# Shaping a minibinder against an Arthrobacter Hpt domain

The target, an Hpt domain-containing protein from Arthrobacter: MRSDFDDPAVVSRFAHDFCSTLEGKIDRLDVRLQGGDAMGAADAVLSVTTSSAMVGAVRLTQASLRMQRLIAADDLDDALISLALLRACAADTVTELERVYPKGSTGAAP

The starting design, a 79-residue helical minibinder: SERRRLVRQLLDVVEPVLRAAGKERLLAHVREALAHVAAKQDSDDVLDDIQRFFANAPPPIREQVDRLVRAIKEAARND

Predicted starting complex, target first:
């Protein structure tokens, strides 16, 4: 029996929603780090970790876990410095997902 | 609290589904994320992502997830 989570149309739709929201998630993380809001930054990076794990983006999941550790240690200056690496990983991930799930193949088809 | 109770119910719904699908690493991340939701109020993005992930689950599961996500958000606003 095929799992609902293995349906290509379902995975493609989730991947496109992920790609369209990922920059906003990282922007919220950025704002909270700049403001010294460690608890808010922890919540923002958790969203990146969870959604990247759901779409199967292992590299981005690992990068976000490293960010979580910096924030948990209250190393917010180091977390902010590392944000450029997270953004680069996120950009690579979006490029890969859009290649694998071209927009013409979304669950929007009948 | 009501938020913590509802988060526990959400985990009780999604955990057996993810385990049955063989998604143990994802379940570990979801369990950790929901523990943070239970402890904190500013986690709407995590709840939205869970809801979207289960959007095509069988209707009884999807409807329970939808109801619990909505209830957790309401409970968080009232805390």
């Amino acid at each position: 029996m095929r799992s609902d989570f293995d349906d290509p149309a379902v995975v493609s739709r989730f991947a496109h929603d992920f790609c369209s929201t990922l920059e906003g998630k990282i922007d919220r993380l950025d704002v909270r780090l700049q403001g010294g809001d460690a608890m808010g930054a922890a919540d923002a990076v958790l969203s990146v970790t969870t959604s990247s794990a759901m779409v199967g983006a292992v590299r981005l999941t690992q990068a976000s876990l490293r960010m979580q550790r910096l924030i948990a240690a209250d190393d917010l200056d180091d977390a902010l410095i590392s944000l450029a690496l997270l953004r680069a990983c996120a950009a690579d991930t979006v490029t890969e997902l859009e290649r694998v799930y071209p927009k013409g193949s979304t669950g929007a088809a009948p | 609290s009501e938020r913590r109770r509802l988060v526990r119910q959400l985990l009780d719904v999604v955990e057996p589904v993810l385990r049955a699908a063989g998604k143990e690493r994802l379940l570990a991340h979801v369990r950790e994320a929901l523990a943070h939701v239970a402890a904190k109020q500013d986690s709407d993005d995590v709840l939205d992502d869970i809801q979207r992930f289960f959007a095509n689950a069988p209707p009884p599961i999807r409807e329970q997830v939808d109801r619990l996500v909505r209830a957790i958000k309401e409970a968080a606003r009232n805390d």

The site is mostly helical. The target offers a greasy stretch made of Phe14, Ala53 and Met54, with Phe5 on a nearby loop. Further along lie Leu46, Ser47 and a set of charges: Lys25, Arg28, Arg32 and Asp43. The binder faces this surface mainly with its second and third helices and the loop between them.

All structures and outcomes here are computed, so each verdict reflects a prediction and no laboratory measurement. Each trial makes one or more replacements in the reference, meaning the best design so far, and is compared with it.

1. Is the interaction likely to be reinforced by Asp42Ser/Phe54Tyr? The binder's loop residue Asp42 forms a salt bridge with target Arg32 but sits near the like charge of target Asp43, while Phe54, in helix 3, rests on target Phe5. No, it is likely left as is, and the reference stays. Ser42 only grazes Asp43, Tyr54 still meets Phe5, and the binder's Ser43 gains a hydrogen bond to Asp43. Losing an attraction and a repulsion together may roughly cancel out.

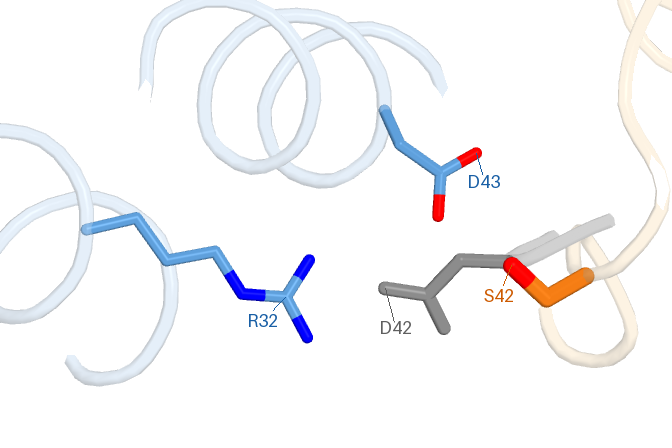
Asp42Ser beside target Arg32 and Asp43, with the old side chain in gray, the new one in orange and target residues in blue. Here and below, any dashes link polar atoms that lie close in one sampled model; some don't hold up in repeat predictions, and the text doesn't count them.

2. Say we put Asp45Ser into the binder, replacing a helix 3 residue that forms a salt bridge with target Arg28. Gain, loss, or no real change in predicted binding? A loss, so it is not kept. The variant has no reliable modelled placement, which leaves its contacts unknown, but a short, neutral serine cannot supply the charge that pairs with arginine.

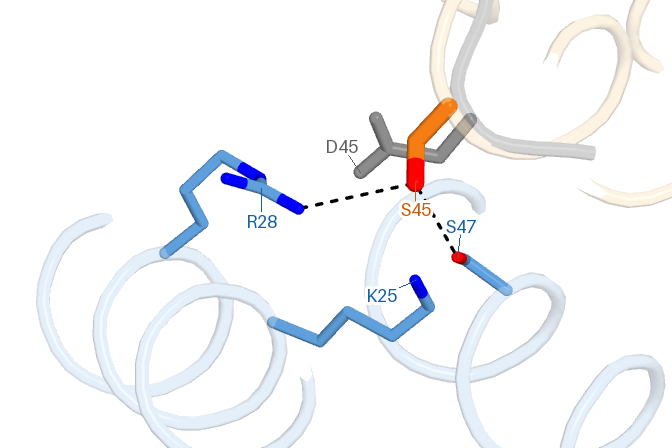
Asp45Ser with target Lys25, Arg28 and Ser47.

3. Is Asn56Gly bad news for predicted binding? The binder's Asn56, at the end of helix 3, leans on target Val10. No, it is predicted to be very good news, and this becomes the reference. Gly56 only brushes Phe5 and Val10, so added contact does not explain the large gain. Perhaps removing the side chain relieves crowding, or lets the end of the helix adopt a more suitable backbone shape.

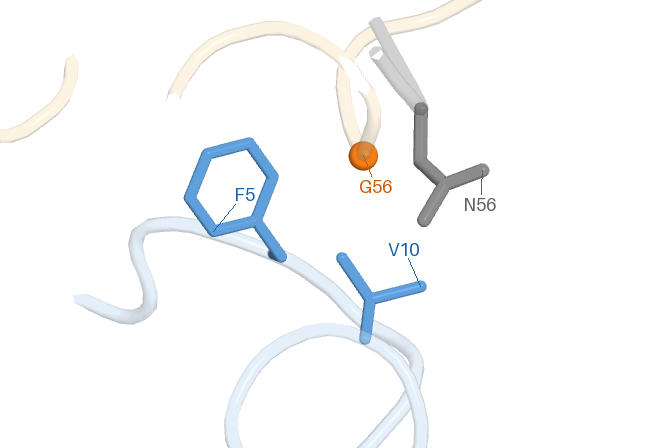
Asn56Gly with target Phe5 and Val10.

4. Would you expect Leu26Lys to help the binder engage the target? Leu26, in helix 2, lies against target Ala53 and Met54. No, it should hinder engagement severely, and it is dropped. No dependable complex emerges. The likely trouble is that lysine brings a charge to a nonpolar patch that leucine fits well.

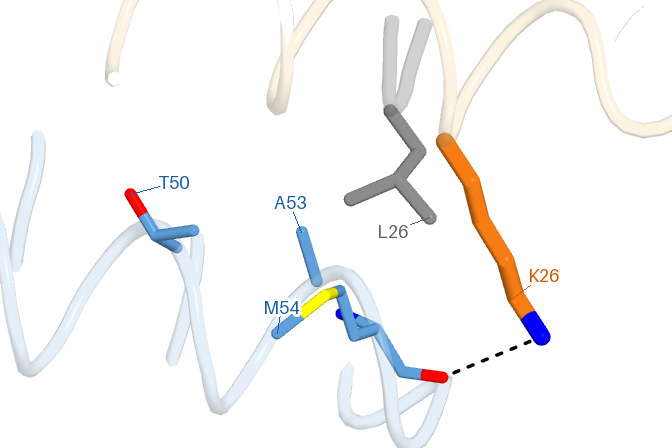
Leu26Lys with target Thr50, Ala53 and Met54.

5. Is the Glu32Tyr variant predicted to bind more weakly than the reference, or more strongly? In the reference, this helix 2 glutamate touches target Leu46. Probably neither: the two are predicted to be roughly equal, and Glu32 stays. Tyrosine touches the same leucine, and the binder's Val46 now reaches it too. The position seems to accept quite different side chains without rewarding the aromatic ring.

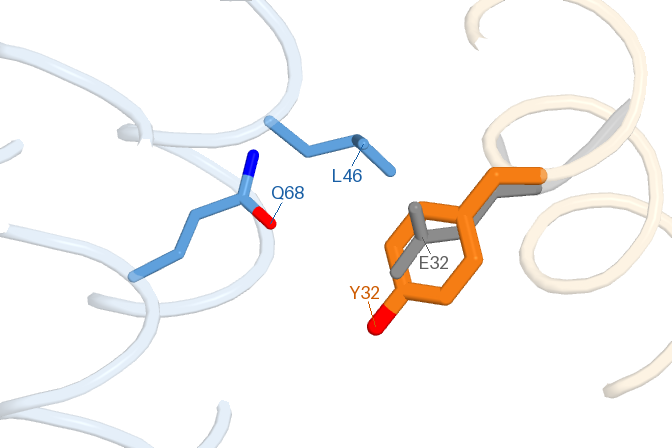
Glu32Tyr with target Leu46 and Gln68.

6. Is the interaction likely to be strengthened by Leu26Val/Phe53Ile? The binder's Leu26 covers target Ala53 and Met54, and its Phe53, in helix 3, spans target Phe5, Phe14 and Met54. No, it is likely to be badly undermined, and the pair is discarded. The model cannot place this variant with confidence. Both new residues are hydrophobic, but they are smaller and branch close to the backbone, so they may underfill the patch and suit a helix less well. Their separate effects are unknown.

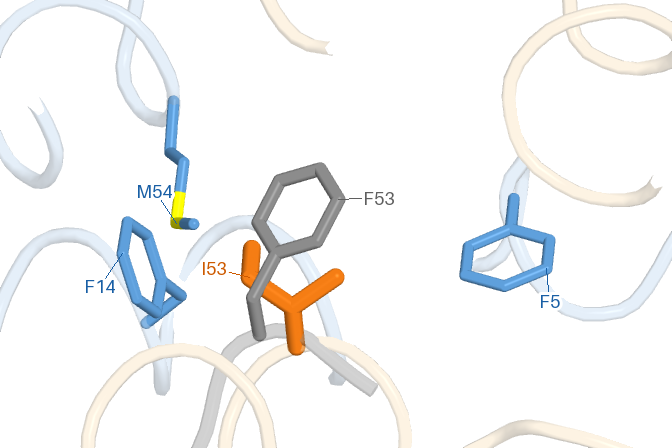
Phe53Ile with target Phe5, Phe14 and Met54.

7. Suppose the binder carries Gln41Arg/Arg52Gln. Its loop residue Gln41 touches target Asp43, and Arg52, in helix 3, lies against target Phe14 and Asp17, near the like charge of Lys25. Does predicted binding rise, fall or hold? It falls, and the reference stands. Arg41 finds no lasting partner, while Gln52 keeps Phe14 and hydrogen bonds to Asp17. The binder's Val46 takes over from Glu32 in touching target Leu46. Losing the positive charge beside Asp17 may cost something, but so may the change in the loop.

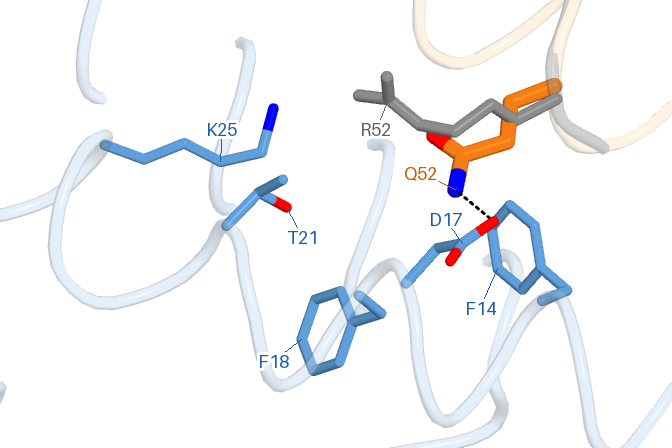
Arg52Gln with target Phe14, Asp17 and Lys25.

8. Might Ala21Phe be bad news for modelled binding? The binder's Ala21, in helix 1, just skims target Ser3. Yes, the prediction is very bad news, so alanine stays. Phe21 does reach target Phe5, and the binder's Lys40 picks up Met39, but its His29 loses target Leu65. The bulky ring may nudge the whole binder out of its preferred seat, at a cost the new contacts cannot repay.

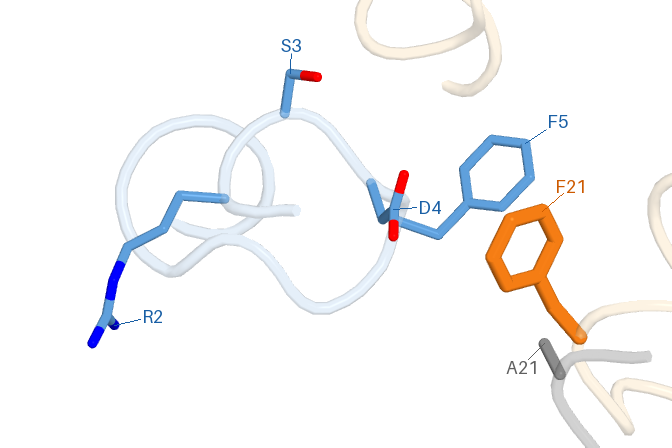
Ala21Phe with target Arg2, Ser3, Asp4 and Phe5.

9. Should Arg52Glu help the binder engage? Arg52 rests on target Phe14 and Asp17, with the positive Lys25 close by. No, it is expected to hinder engagement greatly, and it is set aside. There is no trustworthy structure to inspect. Glutamate might have suited Lys25, but it also puts a negative charge beside Asp17 and shortens the chain lying on Phe14. Together with trial 7, this suggests that the target prefers a long, positive residue here.

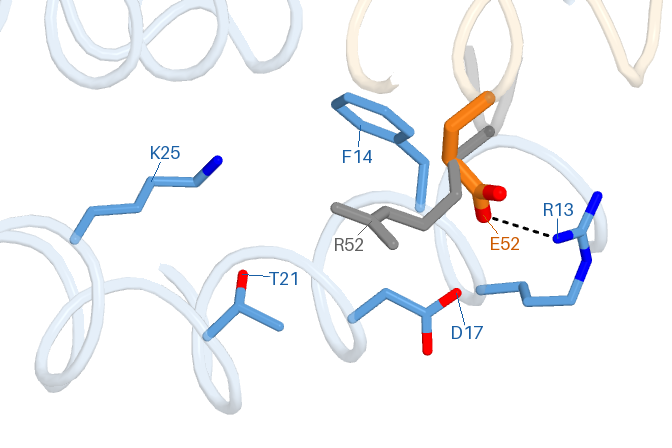
Arg52Glu with target Phe14, Asp17 and Lys25.

10. Would the Pro59Lys variant be expected to bind more weakly or more strongly? The binder's Pro59, in helix 4, has no consistent contact with the target. Probably neither, as predicted binding is about equal, and the reference is unchanged. Lysine also stays clear of the target, which probably explains the indifference. The binder's Ala21 gains a contact with target Phe5, to no evident benefit.

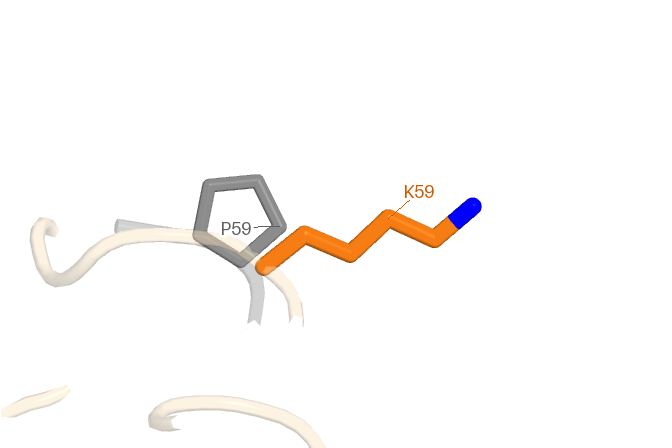
Pro59Lys, with no target residue close enough to be drawn.

11. Is Leu26Phe/Asp42Ala likely to reinforce the interaction? The binder's Leu26 sits on target Ala53 and Met54, and in this reference its Asp42 only grazes target Asp43. No, it is likely to be greatly weakened, and neither replacement is kept. The predicted placement is again unreliable. Since Asp42 contributes little contact here, suspicion falls on an oversized ring at position 26, though the pair does not isolate it. Charged, smaller and larger substitutes for Leu26 have now all appeared in much poorer designs.

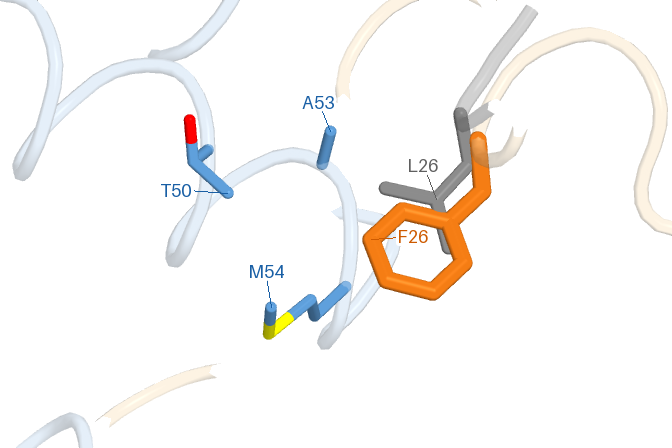
Leu26Phe with target Thr50, Ala53 and Met54.

12. Say we introduce Gln41Asn/Asp49Glu. The binder's Gln41 touches target Asp43, while Asp49, in helix 3, pairs with target Lys25 and lies against Met54. Gain, loss, or little change? A large predicted loss, so the reference holds. Glu49 keeps the salt bridge, but now rests on Lys25 and Ser51 instead of Met54. Asn41 loses Asp43, and the binder's Val46 again displaces Glu32 as a partner of target Leu46. The longer acid may fit poorly despite its matching charge, although the loop replacement could share the blame.

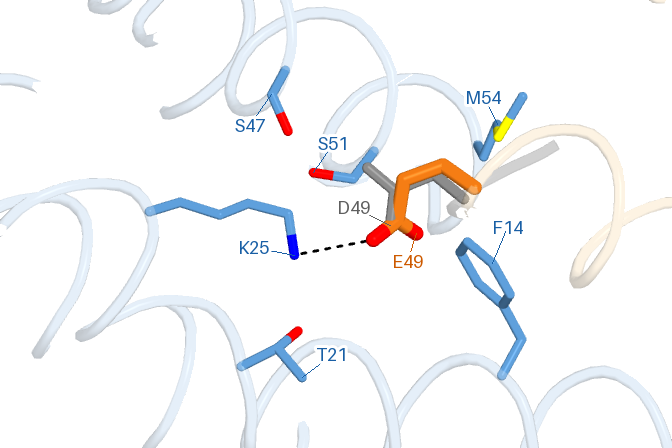
Asp49Glu with target Lys25, Ser51 and Met54.

13. Is Asp45Ser bad news now that the reference carries Gly56? The binder's Asp45 still forms its salt bridge with target Arg28. Yes, it is predicted to be bad news, and aspartate stays. This time the contacts can be read: Ser45 hydrogen bonds to target Ser47, while the binder's Glu32 loses target Leu46 and its Val46 loses Ser47. A neutral hydrogen bond seems a poor substitute for the charge pair, in agreement with trial 2.

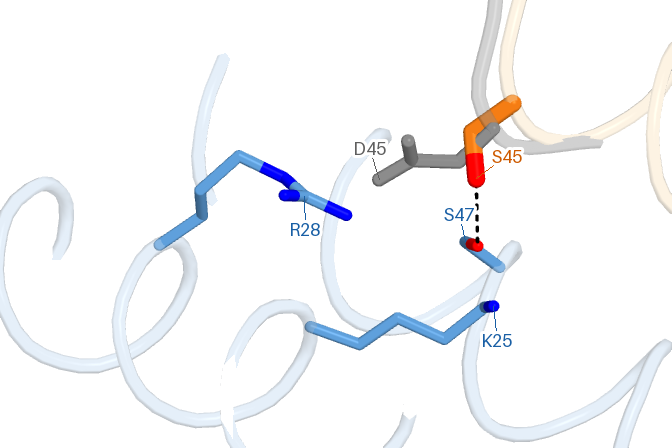
Asp45Ser with target Lys25, Arg28 and Ser47.

14. Would you expect Val46Ile/Phe54Met to improve engagement? Both sit in the binder's helix 3, where Val46 touches target Ser47 and Phe54 by now has no steady partner. Yes, it should help, and this is the new reference. Ile46 keeps Ser47, the binder's new Met54 reaches target Phe5, and its Ala21 joins it there. Gly56 also forms a backbone-to-backbone hydrogen bond with target Asp4. Flexible methionine may let the target's loop settle closer, and isoleucine may fill its space better, but neither can be credited alone.

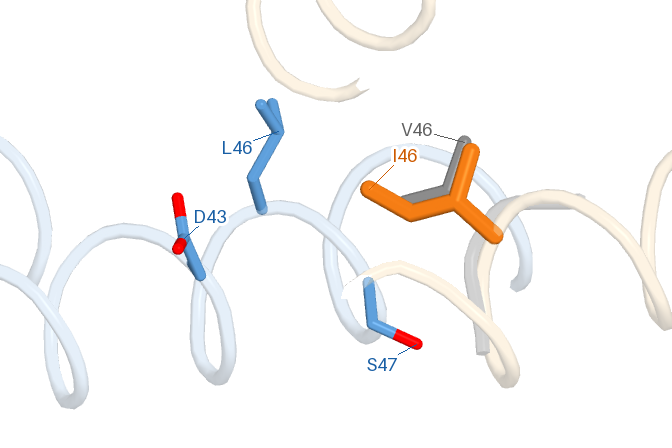
Val46Ile with target Asp43, Leu46 and Ser47.

15. Is the Lys40Asn/Ser43Gly variant predicted to bind more weakly than the reference, or more strongly? Both residues lie in the binder's loop between helices 2 and 3, and neither holds a regular contact with the target. More strongly, according to the prediction, and the pair is carried forward. Asn40 rests on target Met39, and the backbone of Gly43 hydrogen bonds to target Asp43. The binder's Ile46 gains target Leu46, and its Asp42 comes up against Asp43 despite their like charges, while its Ala33 and Met54 lose Leu46 and Phe5 respectively. Asparagine and glycine both suit tight turns, so together they may let the loop lie closer to the target.

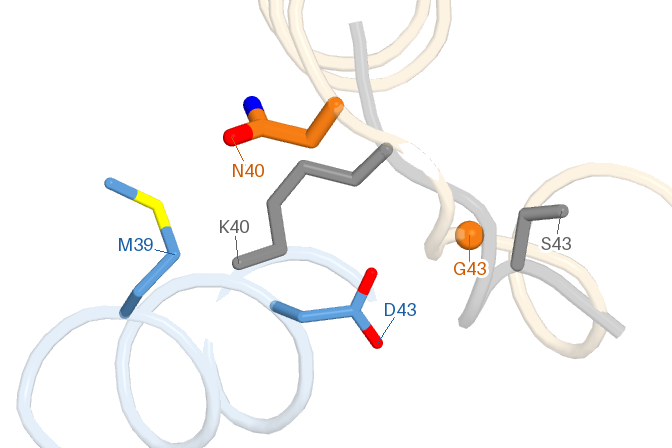
Lys40Asn/Ser43Gly with target Met39 and Asp43.

16. Is the interaction likely to be reinforced by Gln41Pro? In the reworked loop, the binder's Gln41 has no lasting contact with the target. No, it is likely to be sharply undermined, and glutamine stays. Proline makes no steady contact either, but the hydrogen bond from the binder's Gly43 to target Asp43 disappears. The rigid ring probably bends the loop away from its useful shape, showing how a residue can matter without touching the target.

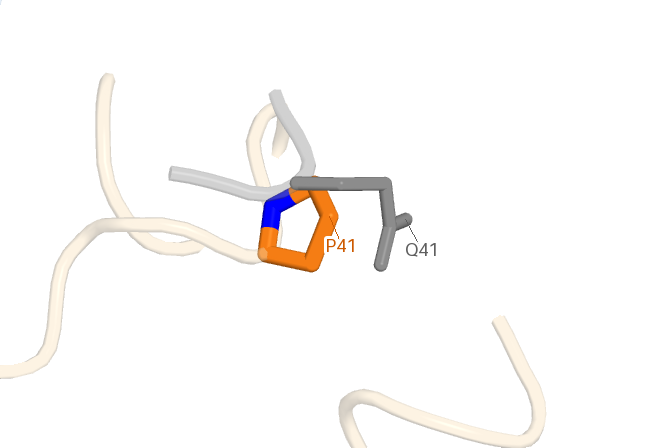
Gln41Pro, with no target residue near enough to be drawn.

The best design overall comes from trial 15 and carries Lys40Asn/Ser43Gly/Val46Ile/Phe54Met/Asn56Gly. It is predicted to bind far better than the starting design, with a confidently modelled interface.

Its sequence: SERRRLVRQLLDVVEPVLRAAGKERLLAHVREALAHVAANQDGDDILDDIQRFMAGAPPPIREQVDRLVRAIKEAARND

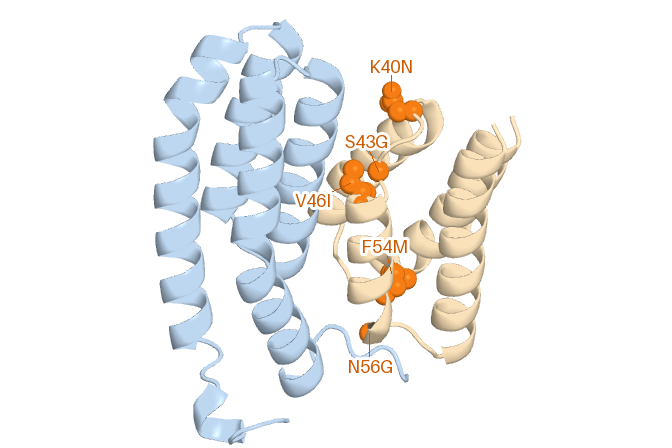
The whole final complex, with the target in pale blue, the binder in pale orange and the side chains that differ from the start as orange spheres.

So what does this target want? The predictions favor a closely fitted hydrophobic center, with the binder's Leu26 on target Ala53 and Met54, and its Phe53 across target Phe5, Phe14 and Met54. The binder's Ile50 adds to that patch, while Val17, a small Ala21 and Lys23 surround target Phe5. Beside this center, they favor short acids at binder positions 45 and 49, facing target Arg28 and Lys25, and arginine at 52, over target Phe14 and Asp17.

At the edges, the predictions favor letting the backbone approach. Glycine at binder position 56 gives the clearest single gain and ends up hydrogen bonded to target Asp4. Asn40 with Gly43 suits the surface at target Met39 and Asp43, and Ile46 with Met54 helps as a pair in the binder's helix 3. Binder positions 32 and 59 tolerate the replacements tried. The changes to avoid are a charge at 26, a bulky ring at 21, proline at 41, loss of the acid at 45 and a negative charge at 52. Resizing the side chains at 26, 49 or 53 also looks risky, though that evidence comes only from paired replacements.